Scientist: The target is the PrcB C-terminal domain-containing protein from Tumebacillus avium: MFGDSRGMKVVRRKRFLIVVFLLCATTVSGCSNQGEQVPFEILLNGVDRAVWFQDTADPGALYVPLASKEDLASYVTGIEERQKETPFPPAELKQIEFDQEVGVYLTQGHKGFQEYWVEVERIEKQGQQVSVLANVTQPKGAAADMSSYRVTLLKLKKSDLPHGNVKFVFYDQDGKVLAEKSVTL

The starting minibinder is: PSEIEKRFLKLAAKIIELRMDGHMTGGDRMEFQRLVREFRRNPNEENLEKVRRFLERLQARAAAQ

Here is the predicted structure of the unmutated complex.
């Protein structure tokens, strides 16, 4: 019943086995419901920039895409409107070529302890959404020995992102949404 | 954003670039802040023109250096 047929069945049994093998190979396509990873370049990774936002008002947590110089200007002028003394924008922002690149800026704001920061684990895209998956470090207790303002700044190529109206969603390690913002790419 | 606000942000972006390049004094930064506040309170052509003239003055001084 197993007439296993090494030679004489080569033509017909190989055709059958090849067809079955090919059908099995064609039925296993990748899982497309996962987000596709988006490469990014780190410009700042949890770097203390306290001198930038040291004044009368903590700007608070901020999680934003910067798709243009105008996006950057909107952010900076919003801070200048609220503050007595104008913060100096990070020089690393000059490394973003907004014609071809998008910035991603993350901070928990001004904190009283150095153990506050945000790191990006990965960035994924699916449809018109870009998900920024972050690890957010939080302090123990309320007492603080040293204040900090830690910034993470990345850049992405626009060619790796969806075109049109794109929604950036920032998540922490527990899957909580930190912020959402749409930009046109 | 409104059309007048888009025009404001284009001017502001150029001013911020000049700041990042070291072309603004402390007095310039204070004047820019006043112009931003004035425009935000009253987003009109007159206040936008003040921002445009400020940018032109900065550009002229940067070019003279």
């Amino acid at each position: 019943m197993f007439g296993d047929s090494r030679g004489m069945k080569v033509v017909r049994r190989k055709r059958f086995l090849i067809v079955v093998f090919l059908l099995c190979a064609t039925t296993v396509s990748g899982c497309s419901n996962q987000g596709e990873q988006v490469p990014f370049e780190i410009l700042l990774n949890g770097v203390d920039r306290a001198v930038w936002f040291q004044d009368t008002a903590d700007p608070g947590a901020l999680y934003v895409p910067l798709a243009s110089k105008e996006d950057l200007a909107s952010y900076v002028t919003g801070i200048e409107e609220r503050q007595k003394e104008t913060p100096f924008p990070p020089a690393e922002l000059k490394q973003i070529e907004f014609d071809q690149e998008v910035g991603v800026y993350l901070t928990q704001g001004h904190k009283g302890f150095q153990e506050y920061w945000v790191e990006v684990e990965r960035i994924e895209k699916q449809g018109q959404q870009v998900s920024v998956l972050a690890n957010v470090t939080q302090p123990k207790g309320a007492a603080a020995d040293m204040s900090s303002y830690r910034v993470t700044l990345l850049k992405l190529k626009k060619s790796d992102l969806p075109h049109g109206n794109v929604k950036f969603v920032f998540y922490d390690q527990d899957g909580k949404v930190l912020a959402e913002k749409s930009v046109t790419l | 954003p409104s059309e007048i606000e888009k025009r404001f942000l284009k001017l502001a972006a150029k001013i911020i670039e000049l700041r990042m390049d070291g072309h603004m004094t402390g007095g310039d930064r204070m004047e820019f802040q006043r112009l931003v506040r004035e425009f935000r309170r009253n987003p009109n052509e007159e206040n936008l023109e003040k921002v445009r003239r400020f940018l032109e003055r900065l550009q002229a001084r940067a070019a003279a250096q």

Colleague: Every structure and effect here is computed by comparing predicted complexes, and none is measured.

Scientist: Is there any binding benefit from p.Phe8Asn in the binder?

Colleague: None, it's a predicted liability. Phe8, on helix 1, rests against the target's Thr77, and with asparagine the binder can't be placed reliably. A small polar amide probably can't cover the threonine's methyl group as the ring does. The starting design remains the template, our best so far.

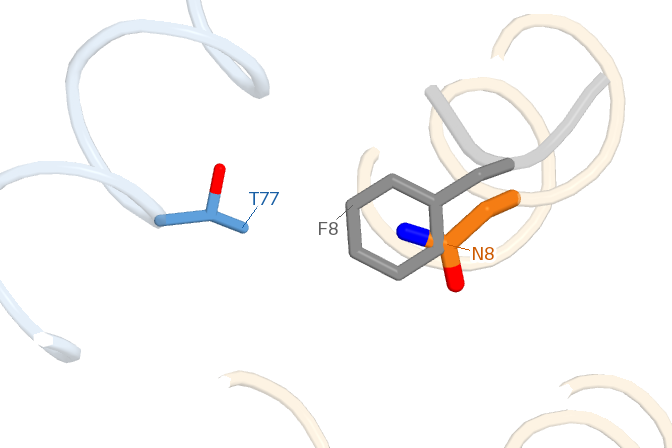
The p.Phe8Asn site, with the old side chain in gray, the new one in orange and target Thr77 in blue. Only one of the repeated predictions is pictured each time, with dashes for its possible hydrogen bonds; the description keeps to bonds found in a majority of the models.

Scientist: How does p.Leu9Ala alter the way the binder recognises the target?

Colleague: Predicted recognition worsens sharply. Leu9, on helix 1, lies across the target's Glu70, Ala73 and Ser74, whereas the alanine variant has no dependable docking position. A lone methyl seems too short to reach across that stretch of target helix, so leucine stays.

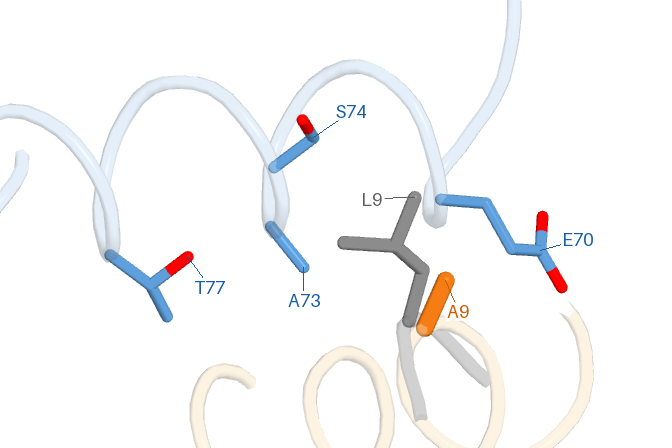
The p.Leu9Ala site beside target Glu70, Ala73, Ser74 and Thr77.

Scientist: Does the p.Lys14Asp variant weaken or strengthen the association with the target?

Colleague: It strengthens it in the prediction, and becomes the template. Neither residue makes a steady target contact from this helix 1 position. Elsewhere, binder Ile16 gains target Leu72, binder Arg40 now touches target Thr77 and hydrogen-bonds to its backbone, and binder Arg19 loses target Phe88. A negative charge may suit the region around target Lys69, but no direct contact explains the gain.

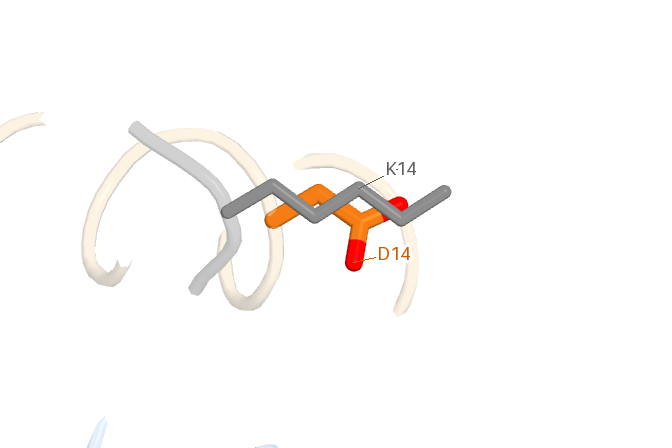
A close view of p.Lys14Asp, with no target residue near enough to draw.

Scientist: Does binding gain anything from p.Ile16His?

Colleague: No, it's expected to suffer badly. Ile16, on helix 1, nestles against the target's Leu72, Ala73 and Val76, and with histidine the binder's placement is uncertain. That patch is hydrophobic, so a flat, polar ring is probably a poor match. We keep isoleucine.

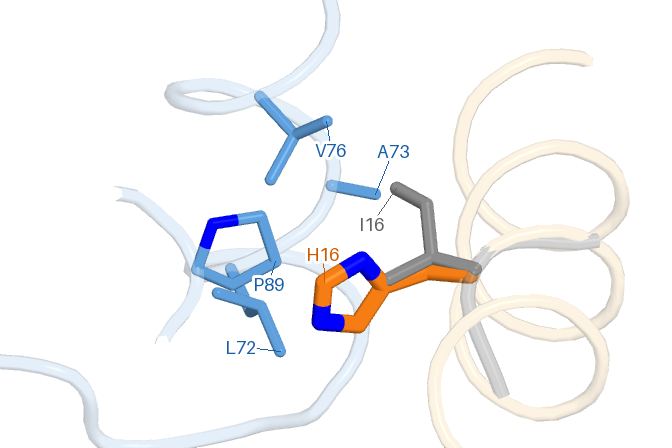
The p.Ile16His variant laid onto the template's pose, with target Leu72, Ala73, Val76 and Pro89.

Scientist: What happens to recognition with p.Ala13Leu/p.Gln33Val/p.Val36Asp?

Colleague: Modelled recognition is much worse, and no convincing complex emerges. In the template, Ala13 on helix 1 touches target Lys69. On helix 2, Gln33 hydrogen-bonds to target Glu80 and leans on it and Glu81, while Val36 meets target Thr77. Crowding, a lost hydrogen bond or a buried charge could each hurt, but we can't separate them. None of these mutations is kept.

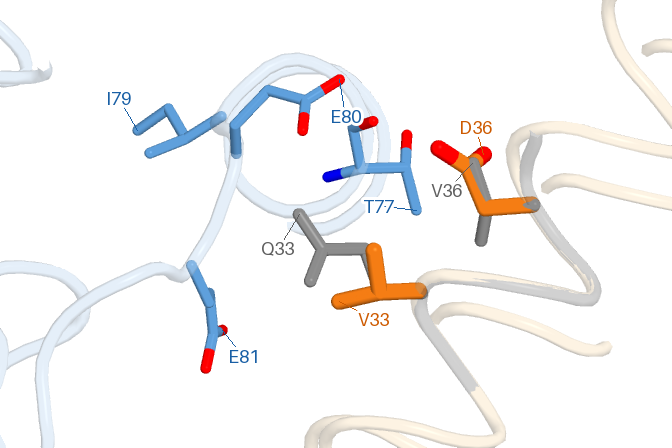
The p.Gln33Val/p.Val36Asp mutations laid onto the template's pose, with target Thr77, Ile79, Glu80 and Glu81.

Scientist: Is the association weaker or stronger with p.Arg29Trp?

Colleague: Stronger, by prediction. Arg29, on helix 2, forms a salt bridge with target Glu81, whereas tryptophan settles against target Val76 and Phe88. Burying nonpolar surface under a broad ring plausibly outweighs the ion pair. Binder Asp14 also gains a salt bridge to target Lys69, while binder Ile16 loses target Leu72. This is the new template.

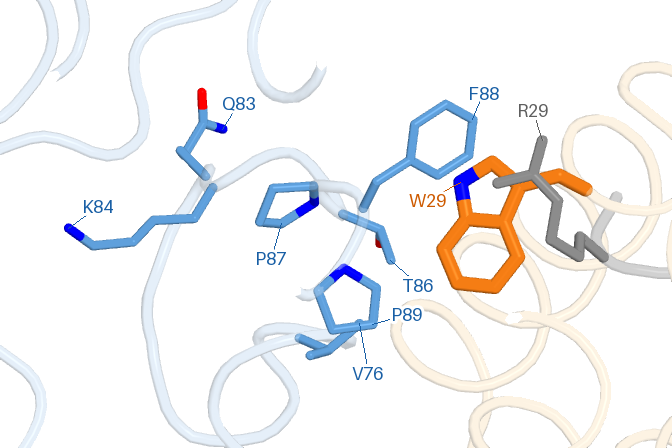
The p.Arg29Trp site among target residues including Val76, Pro87, Phe88 and Pro89.

Scientist: Any binding benefit from p.Arg40Glu?

Colleague: None, it's a large predicted liability. Arg40, on helix 2, lies along target Gly78 and Ile79, and glutamate keeps only Ile79. Binder Met20 picks up target Leu93, but that doesn't compensate. Shorter reach may matter, as may repulsion from the target's nearby Glu81. Arginine stays.

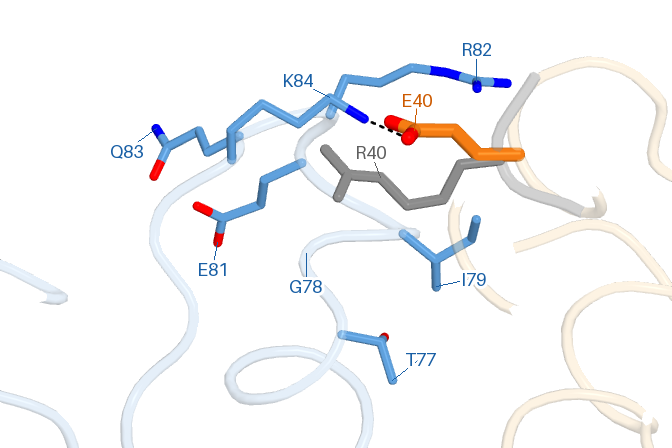
The p.Arg40Glu site with target residues including Gly78, Ile79 and Glu81.

Scientist: How does p.Arg40Leu affect recognition?

Colleague: It worsens in the prediction, though less than with glutamate, so the template stands. Leucine also holds target Ile79 and loses Gly78. Since the same contacts bring a smaller penalty, I'd infer that removing the long, positive side chain hurts and adding a negative one hurts further.

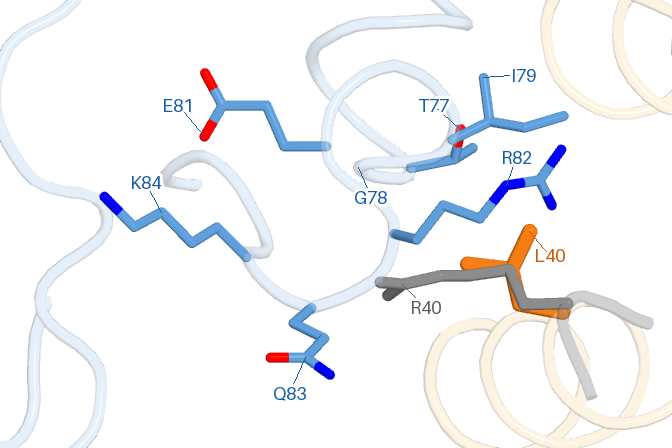
The p.Arg40Leu site with target residues including Thr77, Gly78 and Ile79.

Scientist: Does p.Arg40Lys weaken or strengthen the association?

Colleague: It's predicted to do neither. Lysine retains the contact with target Ile79, hydrogen-bonds to the target backbone at Thr77, Gly78 and Lys84, and meets target Arg82 through packing and a backbone hydrogen bond. The added contacts bring no clear gain, but the result fits a preference for length and positive charge. The template keeps arginine.

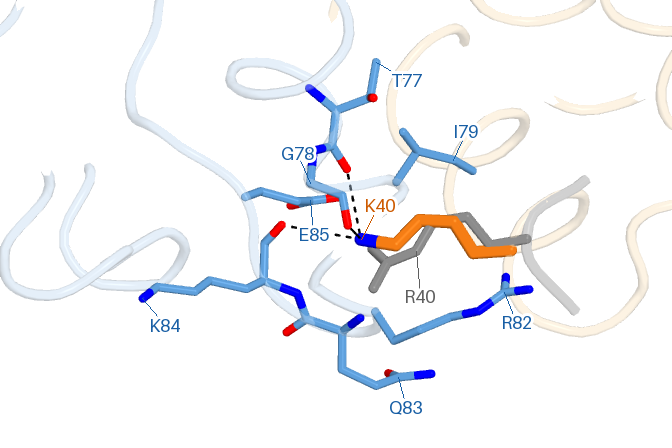
The p.Arg40Lys site with target residues including Thr77, Gly78, Ile79, Arg82 and Lys84.

Scientist: Is there a benefit from p.Met20Leu?

Colleague: Yes, a predicted benefit, and it joins the template. On helix 1, methionine touches target Pro89 and Lys94, while leucine touches Leu93 and Lys94. Leucine is similarly hydrophobic but less flexible, so it may cost less to hold in place. The gain comes despite binder Leu9 losing target Glu70.

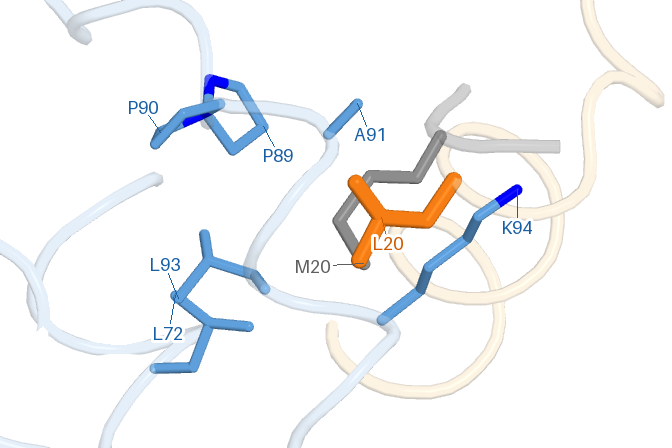
The p.Met20Leu site with target residues including Pro89, Leu93 and Lys94.

Scientist: How does p.Asp14Glu change recognition?

Colleague: Computed recognition is essentially unchanged. Aspartate pairs with target Lys69, while the longer glutamate has no lasting partner. Both are acidic, which suggests that charge here matters more than that particular salt bridge. We stay with aspartate.

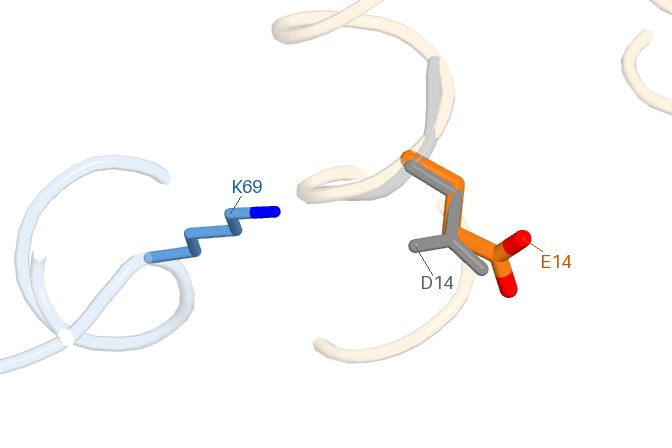
The p.Asp14Glu site beside target Lys69.

Scientist: Does p.Arg19Tyr loosen or tighten the association?

Colleague: Neither, as modelled. Arg19, on helix 1, rests on target Phe88. Tyrosine keeps that contact and adds target Pro89, but binder Leu20 loses target Lys94. The gain and loss may cancel, and the template is unchanged.

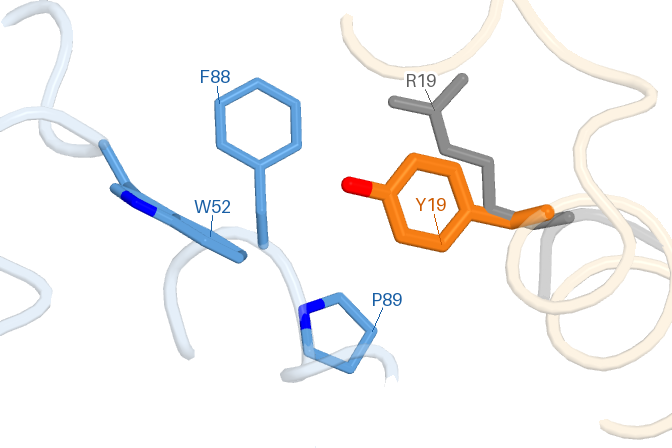
The p.Arg19Tyr site with target Trp52, Phe88 and Pro89.

Scientist: Any binding benefit from p.Arg19Tyr/p.Gln33Phe/p.Arg61Glu?

Colleague: Yes, predicted binding improves, and all three enter the template. Position 19 trades target Phe88 for Pro89. Gln33 only grazes target Thr86, whereas phenylalanine sits against target Val76 and Pro87. Position 61, on helix 3, has no stable target contact either way. Aromatic packing at 33 is a tempting explanation, since p.Arg19Tyr alone is neutral, but the charge reversal or the combination could also be responsible.

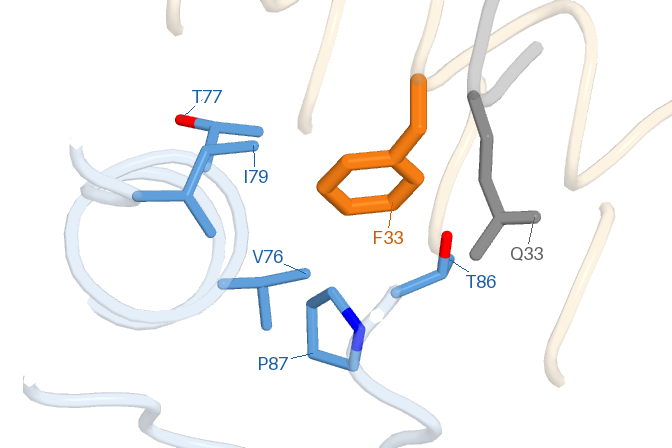
The p.Gln33Phe site with target Val76, Thr77, Ile79, Thr86 and Pro87.

Scientist: What does p.Met30Ala do to recognition?

Colleague: It's expected to stay about the same. Neither methionine nor alanine at this helix 2 position engages the target consistently, so trimming the side chain probably removes little of use. Methionine remains.

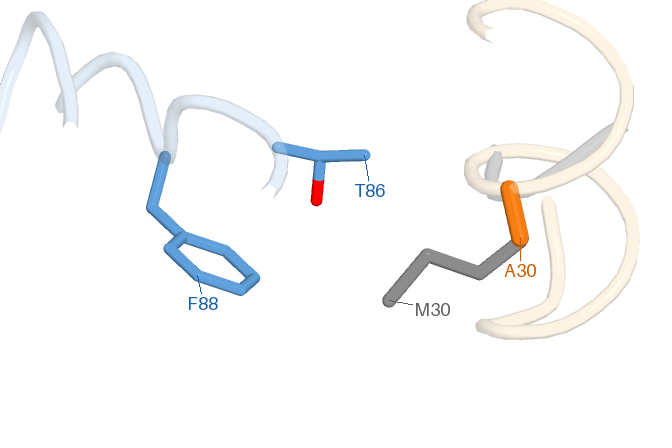
The p.Met30Ala site with target Thr86 and Phe88.

Scientist: On this template, does p.Arg40Lys weaken or strengthen the association?

Colleague: Again neither, in the prediction. Arg40 now hydrogen-bonds to the backbone of target Thr77, and lysine does the same. Either long, positive hydrogen-bond donor seems to serve, and arginine stays.

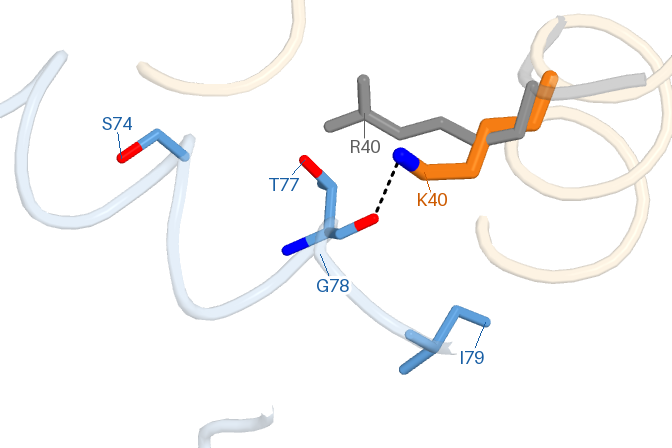
The p.Arg40Lys site with target Ser74, Thr77, Gly78 and Ile79.

Scientist: Does p.Phe8Ser offer any binding benefit?

Colleague: None, it's a major predicted liability. Serine gives up the ring's contact with target Thr77 and finds no steady replacement, and binder Leu20 loses target Lys94. As with asparagine, a small polar group appears unable to stand in for the ring. Phenylalanine is retained.

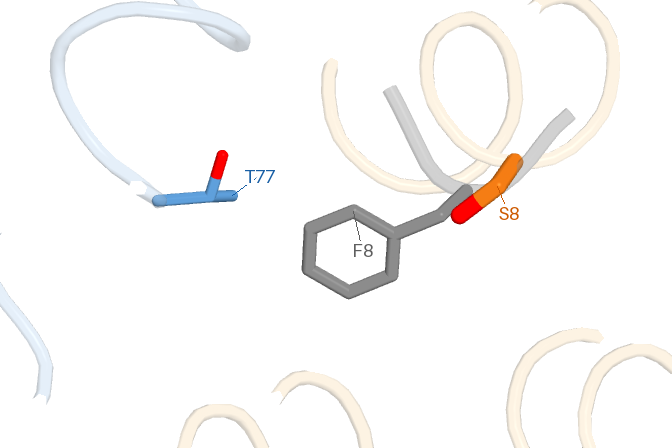
The p.Phe8Ser site beside target Thr77.

Scientist: How does p.Phe8Asn/p.Leu9Trp/p.Ala13Asp alter recognition?

Colleague: Predicted recognition deteriorates greatly. In the template, Phe8 meets target Thr77, Leu9 meets target Ala73 and Ser74, and Ala13 meets target Lys69. The variant has no trustworthy bound arrangement. Asparagine at 8 is harmful alone in the starting design, so it probably contributes, but the effects of tryptophan and aspartate aren't isolated. The template stands.

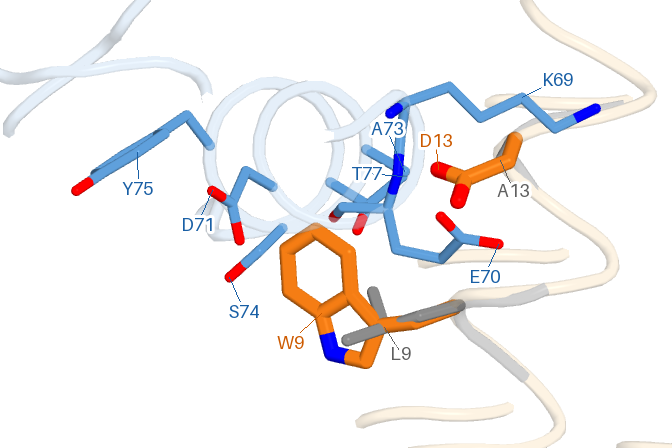
The p.Leu9Trp/p.Ala13Asp mutations laid onto the template's pose, with target residues including Lys69, Glu70, Ala73 and Ser74.

Scientist: Which design is best overall?

Colleague: The one carrying p.Lys14Asp/p.Arg19Tyr/p.Met20Leu/p.Arg29Trp/p.Gln33Phe/p.Arg61Glu. It's predicted to bind far better than the start, with a confidently modelled interface. Its sequence is: PSEIEKRFLKLAADIIELYLDGHMTGGDWMEFFRLVREFRRNPNEENLEKVRRFLERLQAEAAAQ

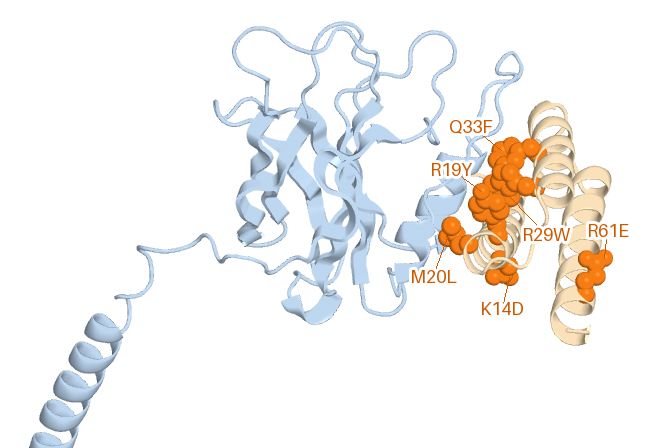
The whole final complex, with the target pale blue, the binder pale orange and side chains that differ from the start as orange spheres.

Scientist: So what does this target want from a binder?

Colleague: The predictions favor hydrophobic cover for the target helix around Ala73, Val76 and Thr77. Binder Leu9 and Ile16 supply aliphatic bulk over Ala73, while binder Phe8, Phe32 and Val36 gather at Thr77. Aromatic rings at binder positions 29 and 33 link target Val76 to the loop holding Pro87 and Pro89, and Trp29 also hydrogen-bonds to the Pro87 backbone. Binder Tyr19 meets Pro89 too, though of these three rings only Trp29 shows a benefit alone. Leucine is favored over methionine at binder position 20, beside target Lys94.

They also favor complementary charge, with binder Asp14 and Glu17 pairing with target Lys69, which the small binder Ala13 touches. Binder position 40 fares best with arginine or lysine reaching the target backbone at Thr77. The choices to avoid are small polar residues at 8, alanine at 9, histidine at 16, and leucine or especially glutamate at 40. Mutations at 13 and 36 warrant caution, though the evidence against them comes only from combined variants.